User: The target is a DUF6894 domain-containing protein from unclassified Bosea.

Target sequence: MPHYFFMTRAGAAVSDGIDPVELPDDGTALAEAIRSLGEMAKDELPLGVREISVTVRTAQGKTIYDARLAISVTSRSD

Starting antibody Fv, each chain numbered sequentially: VH: QVQLVQSGPEVKKPGTSMKISCKASGFTSTKYLIQWVRQARGQRLEWIGWIITSDGSTNYAQKFQERVTITRDMSTSTAYMELSSLRSEDTAVYYCAASDLDADPSDYWGQGTLVTVSS VL: DIQMTQSPSSLSASVGDRVTITCRASQSIGGFLNWYQQKPGRAPKLLIYAASILQSGVPSRFSGSGSGTDFTLTISSLQPEDFATYYCQQNIGDSYTFGQGTKLEIK

In silico complex, binder last:
């Protein structure tokens, strides 16, 4: 099975994506990236992080997906 | 069986251009990265650039950015590398190499094309 | 472009020796480092990709390690057929770069 590499960012928390993950295809790697965004969102957004991202690379070093989740919060004062 | 067959050797004068073909056969994937690498006699490997066959996107080493063009023709399964404004320093064996992007890296190399630049 | 520096430039060793070749990147490349073997008059052969994953058909005496900027290729017990020049190549992102090569000579 192909190896994929997931670099993640949530505020100051960054994973370099050096540990390979074996997945059957690009579509599965995209699904994993989106699932990872959801997991990071659950943990990090309540702590004040407002943007998280996952970059998916193949073993050839090619970036095939950049997945990003951002949240905006508007305070209604005044 | 995957094979890369390159065009034959060339002798060129300084200031001219050369264009090498790399014909692929036997590929089972629809998405490949094809890189171009050269090596002058007794010298290190030197990366020139790559092309992604599915969308034609390219990237080149900074040294070659102004003089190189890499293209592909999907109907003939052929990639091309053109180098302009040739100098004697461009004398080298030029290789194409393909790696599958839908799987872990494969390692297919063309036979190499000797380009000699002399006046 | 990211610079790749190999060490040593050449070495001589005997059959059965453990051989170590290093490669240093000018900036972090994560784990996106290939090792190639090249014999005279031939195209390079991929030994290791992603720093540590052996290419199919490569003998297990070859291994790779490292991440970030410092990488190592090890041959655990040198064989006569391992006489070659070895190159590292970074392949993070858009631009690839080879090291200058390490020539391994058998005594």

Every structure and binding outcome here is a computational prediction, not a measurement.

Where does a candidate with heavy D102S and light I92F land relative to the start?

Reply: Above it in the predictions, so it becomes the current lead. Light I92 rests against target R57, whereas F92 reaches target M7 and makes a backbone hydrogen bond to R57. Heavy 102 only grazes target P2 either way, and heavy L101 gains contact with target K62. Aromatic packing against methionine plausibly helps, though neither substitution is tested alone.

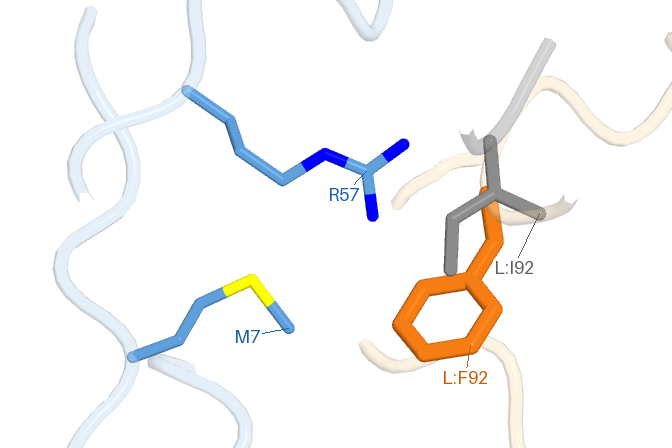
Light I92F near target M7 and R57, with the old side chain gray, the new one orange and target residues blue. These views use one predicted model apiece and draw its polar contacts as dashes; some don't hold up in repeat predictions, and the text doesn't count them.

User: Say we introduce light F32I and Y96K. Gain, loss, or no real change?

Reply: A large predicted loss, so the lead stays. Light F32 lies against target F5, M7, R57 and G61, and light Y96 hydrogen-bonds to the target Q60 backbone. The candidate cannot be placed reliably, so its contacts are unknown.

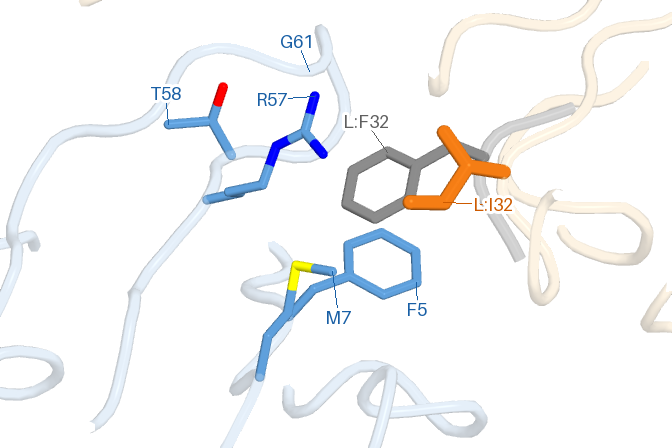
Light F32I, overlaid on the earlier design's pose, with target F5, M7, R57 and G61.

User: Consider heavy L33P and light G31A. Do they raise, lower, or preserve binding?

Reply: They sharply lower predicted binding. The original residues only brush target Q60 and F5, respectively, and no dependable pose emerges. Introducing proline or replacing glycine may disturb loop shape.

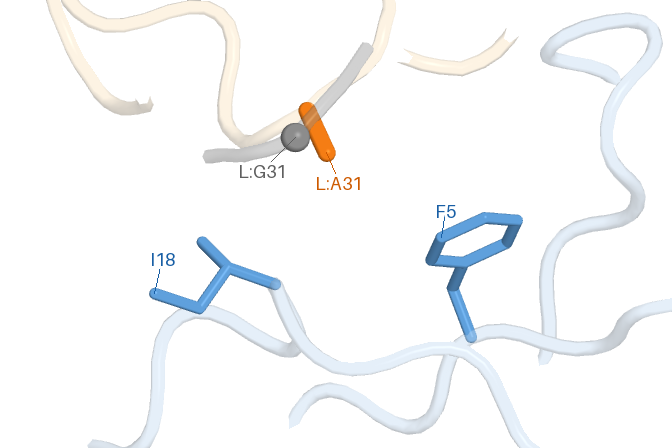
Light G31A beside target F5 and I18.

User: Where does heavy L101F with light N91L land?

Reply: Far below the current lead, with no trustworthy modelled pose. Heavy L101 sits against target Q60 and K62, while light N91 hydrogen-bonds with target R57, A59 and Q60. Leucine lacks asparagine's polar amide and phenylalanine adds bulk, so either could contribute.

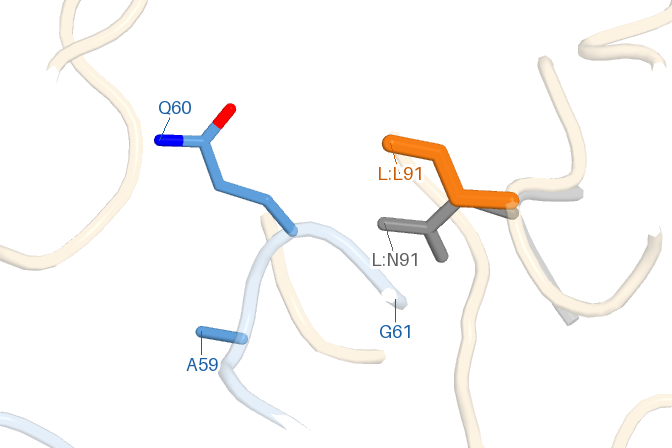
Light N91L beside target A59, Q60 and G61.

User: Suppose we make heavy I52W and light G30D. Any gain or loss?

Reply: No real change is predicted, and neither is kept. Heavy W52 extends that position's contact from target K62 to Q60 and G61, and heavy D55 gains a salt bridge to K62. However, light D30 presses a like charge against target D16, and light F92 loses target M7. These effects may cancel.

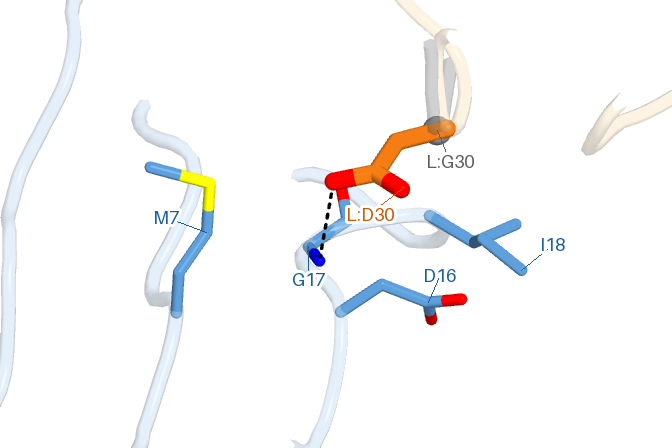
Light G30D with target M7, D16, G17 and I18.

User: Do heavy S102G and light G31Y raise, lower, or preserve binding?

Reply: They preserve predicted binding, and the lead stands. Heavy 102 still skims target P2. Light 31 trades a faint contact with target F5 for a hydrogen bond to target D19, without evident net benefit.

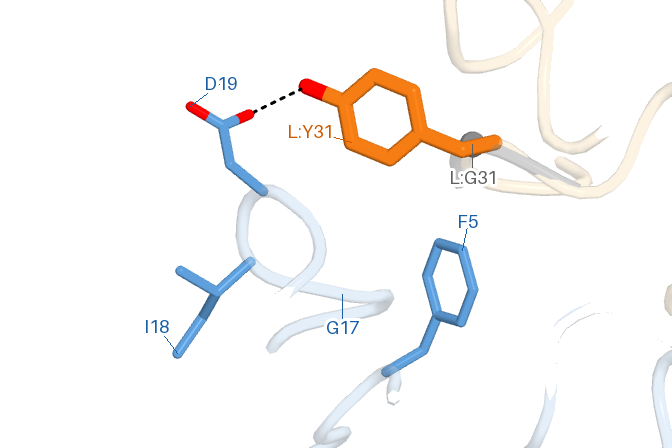
Light G31Y with target F5, G17, I18 and D19.

User: How do light Y49S and I53N compare with the current lead?

Reply: They are predicted to fall below it. Framework Y49 leans on target A59, and I53 in CDR-L2 on target H3. Neither polar replacement holds a steady contact, suggesting that lost packing is the cost.

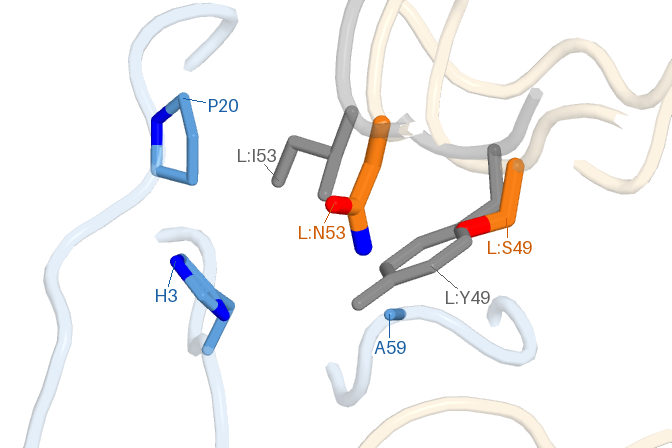
Light I53N and Y49S with target H3, P20 and A59.

User: Say we engineer in heavy I52T and A103E. Gain, loss, or neither?

Reply: A predicted gain, and both carry forward. Heavy 52 still lies against target K62, and heavy 103 keeps its backbone hydrogen bond to target Q60. These unchanged contacts do not explain the improvement.

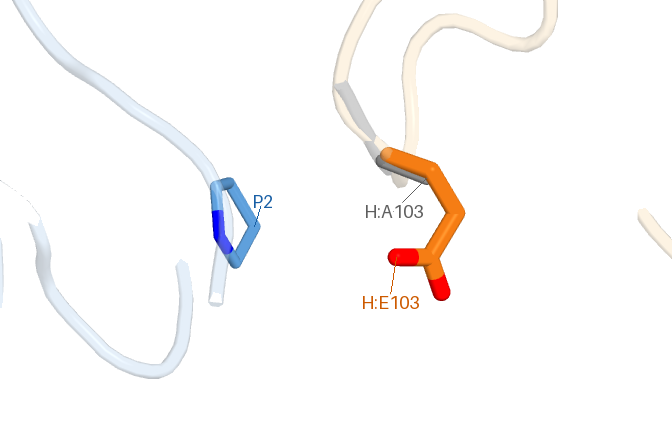
Heavy A103E near target P2.

User: Consider light G93K and Y96S. What happens to binding?

Reply: It is predicted to drop. In CDR-L3, K93 settles against target R57, which glycine hardly reaches, but S96 gives up the bond to the target Q60 backbone. Light N91 and F92 also lose their backbone bonds to R57. New hydrogen bonds to target K62 and T63 apparently do not compensate.

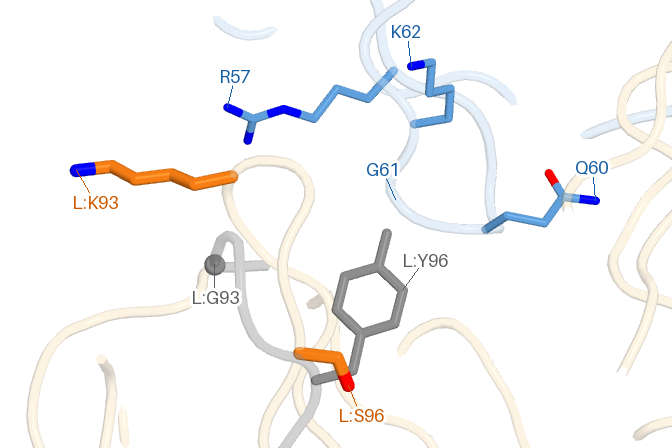
Light Y96S and G93K with target R57, Q60, G61 and K62.

User: Where does light F32M with Y96I land?

Reply: Above the current lead in the predictions, and it takes over. Light M32 retains target F5, M7 and R57, though not G61, while light I96 has no steady contact and light Y49 loosens from target A59. Heavy L33, W50 and T52 gain interactions with target Q60, G61 and K62, respectively. Flexible methionine may fit better than the branched isoleucine tried earlier, although the partner substitution differs. The light Y96 hydrogen bond is evidently dispensable here.

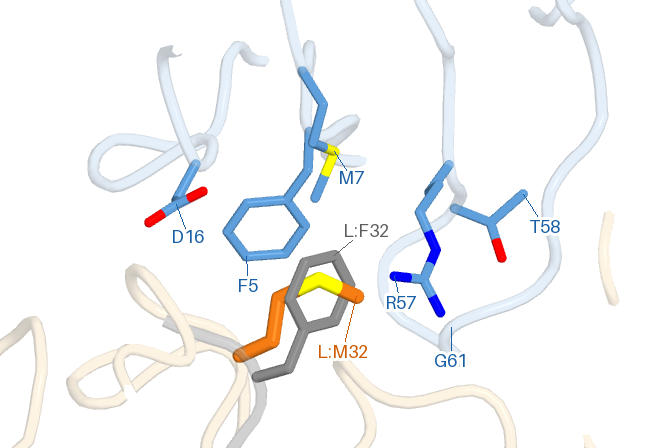
Light F32M with target F5, M7, R57 and G61.

User: Suppose we add light M32A and F92I. Gain, loss, or no change?

Reply: A large computed loss. Light A32 keeps only target F5, losing M7 and R57. Light I92 retains target M7 and the R57 backbone bond but exchanges D16 for I18. Light S28 and N91 lose bonds to target D16 and R57, respectively. The smaller side chains probably leave this patch underfilled.

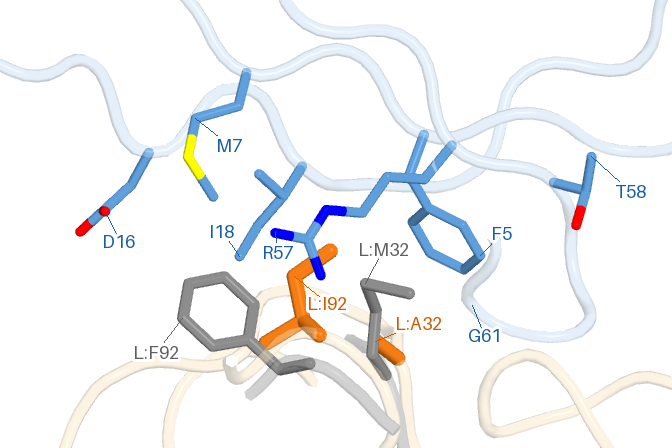
Light F92I and M32A with target F5, M7, D16, I18 and R57.

User: Do heavy L33T and light N91M raise, lower, or preserve binding?

Reply: They greatly lower expected binding. Heavy T33 loses leucine's contact with target Q60. Light M91 touches Q60 and keeps its backbone bond to target R57, but cannot replace the amide's bonds to the target A59 and Q60 backbone. Both losses may matter.

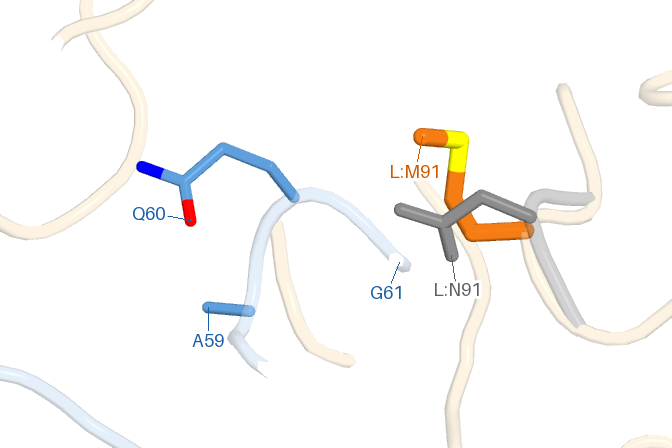
Light N91M beside target A59, Q60 and G61.

User: Where does a candidate with heavy K31S and light F92I land?

Reply: Below the current lead, as modelled. Heavy S31 forfeits the salt bridge to target D26. Light I92 loses target M7 and only skims D16 and R57, and light N91 loses its R57 bond too. Lost charge pairing and lost packing cannot be separated here.

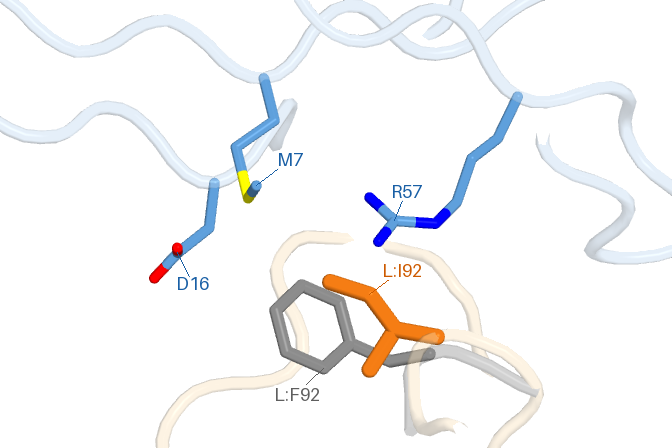
Light F92I with target M7, D16 and R57.

User: Say we make heavy D104E and light Y49H. Gain, loss, or neither?

Reply: A predicted loss. Heavy D104 hydrogen-bonds to both the side chain and backbone of target H3. The longer glutamate reaches target M1 but misses that backbone bond and approaches the like-charged target E22, a plausible penalty. Light 49 stays marginal, near target H3 and A59.

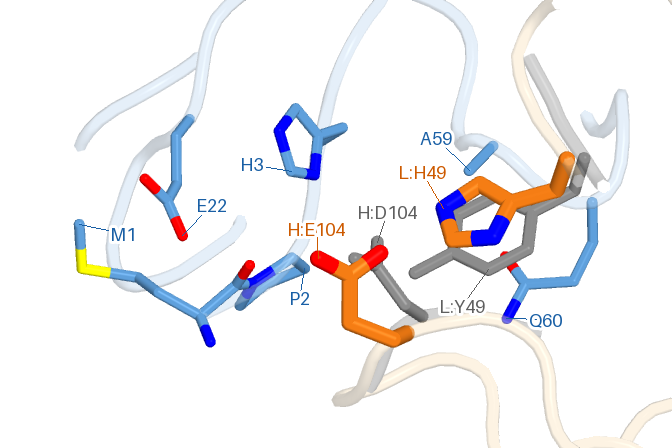
Heavy D104E and light Y49H with target M1, P2, H3, E22 and A59.

User: Consider light N91L and F92I. Does binding rise, fall, or hold?

Reply: It is expected to fall. Light L91 loses the hydrogen bonds to target R57, A59 and Q60, while light I92 keeps target M7 and R57 but not D16. Heavy L33 also leaves target Q60, and light M32 leaves M7. A nonpolar side chain seems poorly suited to the target backbone facing light 91.

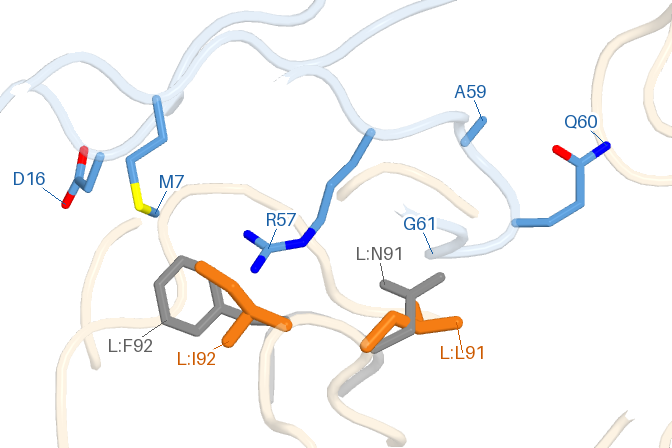
Light N91L and F92I with target M7, D16, R57, A59 and Q60.

User: Where does heavy S102W with light M32R land?

Reply: Far below the current lead in the predictions, without a reliable pose. Heavy S102 hardly meets target P2, whereas light M32 nestles among target F5, M7 and R57. Arginine would bring positive charge to a partly hydrophobic patch beside R57, though tryptophan's bulk could also interfere.

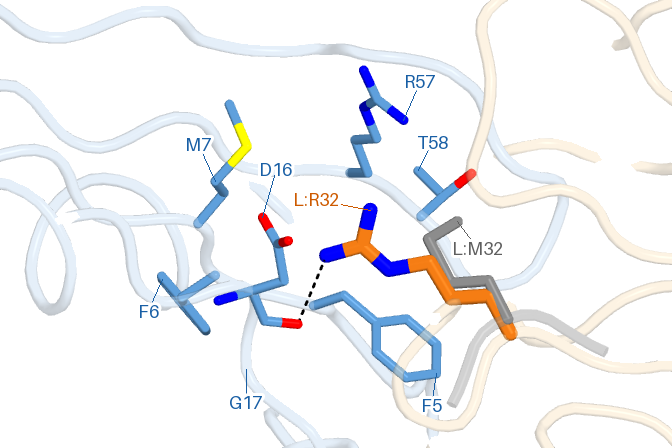
Light M32R with target F5, M7, D16 and R57.

User: Suppose we introduce light G31F and N91Q. Gain, loss, or no real change?

Reply: A large predicted loss. Light F31 lies against target I18, D19 and P20, where glycine has only faint contacts nearby, and light Q91 reproduces asparagine's interactions. Heavy L33 loses target Q60, but the contacts do not account for so large a drop.

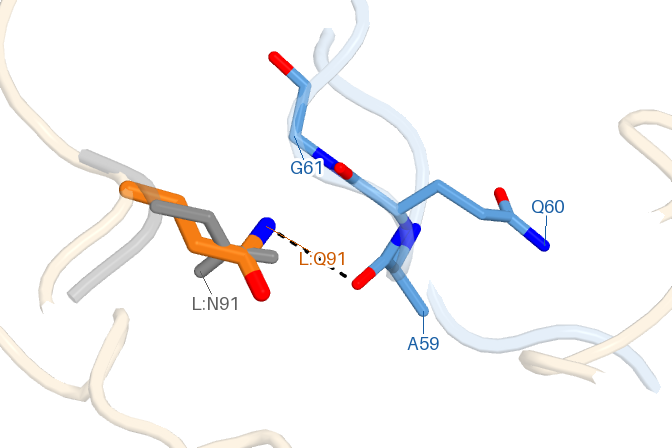
Light N91Q beside target A59, Q60 and G61.

User: Which design comes out best overall?

Reply: The one carrying heavy I52T, D102S and A103E with light F32M, I92F and Y96I. It is predicted to bind far better than the start, with a confidently modelled interface.

Its sequence: VH: QVQLVQSGPEVKKPGTSMKISCKASGFTSTKYLIQWVRQARGQRLEWIGWITTSDGSTNYAQKFQERVTITRDMSTSTAYMELSSLRSEDTAVYYCAASDLSEDPSDYWGQGTLVTVSS VL: DIQMTQSPSSLSASVGDRVTITCRASQSIGGMLNWYQQKPGRAPKLLIYAASILQSGVPSRFSGSGSGTDFTLTISSLQPEDFATYYCQQNFGDSITFGQGTKLEIK

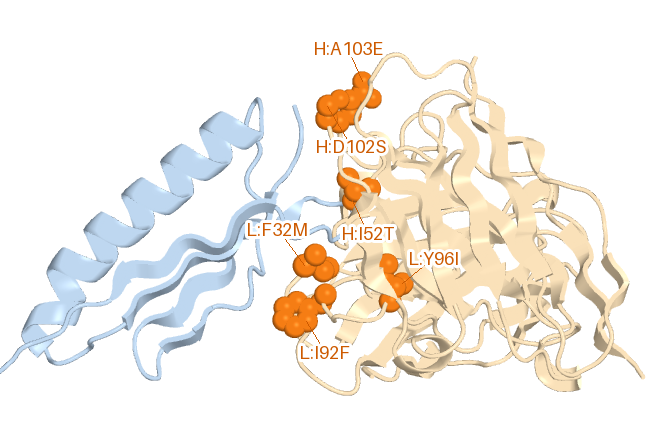
The whole final complex, with the target pale blue, the binder pale orange and side chains that differ from the start as orange spheres.

User: What does this target want from a binder?

Reply: The predictions favor a grip on target R57 through K62, centered on Q60. Heavy L33 and CDR-H3 surround Q60 with packing and hydrogen bonds, heavy W50 and T52 meet K62, and light N91 offers a short amide to the target backbone. Every candidate replacing that asparagine fares worse, though always alongside another substitution.

Around target F5 and M7, they favor sizeable uncharged side chains: methionine at light 32 and phenylalanine at light 92. Target H3 appears best served by a short aspartate at heavy 104 and hydrophobic light I53, and target D26 by a positive charge at heavy 31.

They argue against tiny or positive residues at light 32, proline at heavy 33, and acids close to target E22. Extra contacts alone, such as those from aromatics at light 31 or heavy 52, come with no predicted gain in the pairs tried.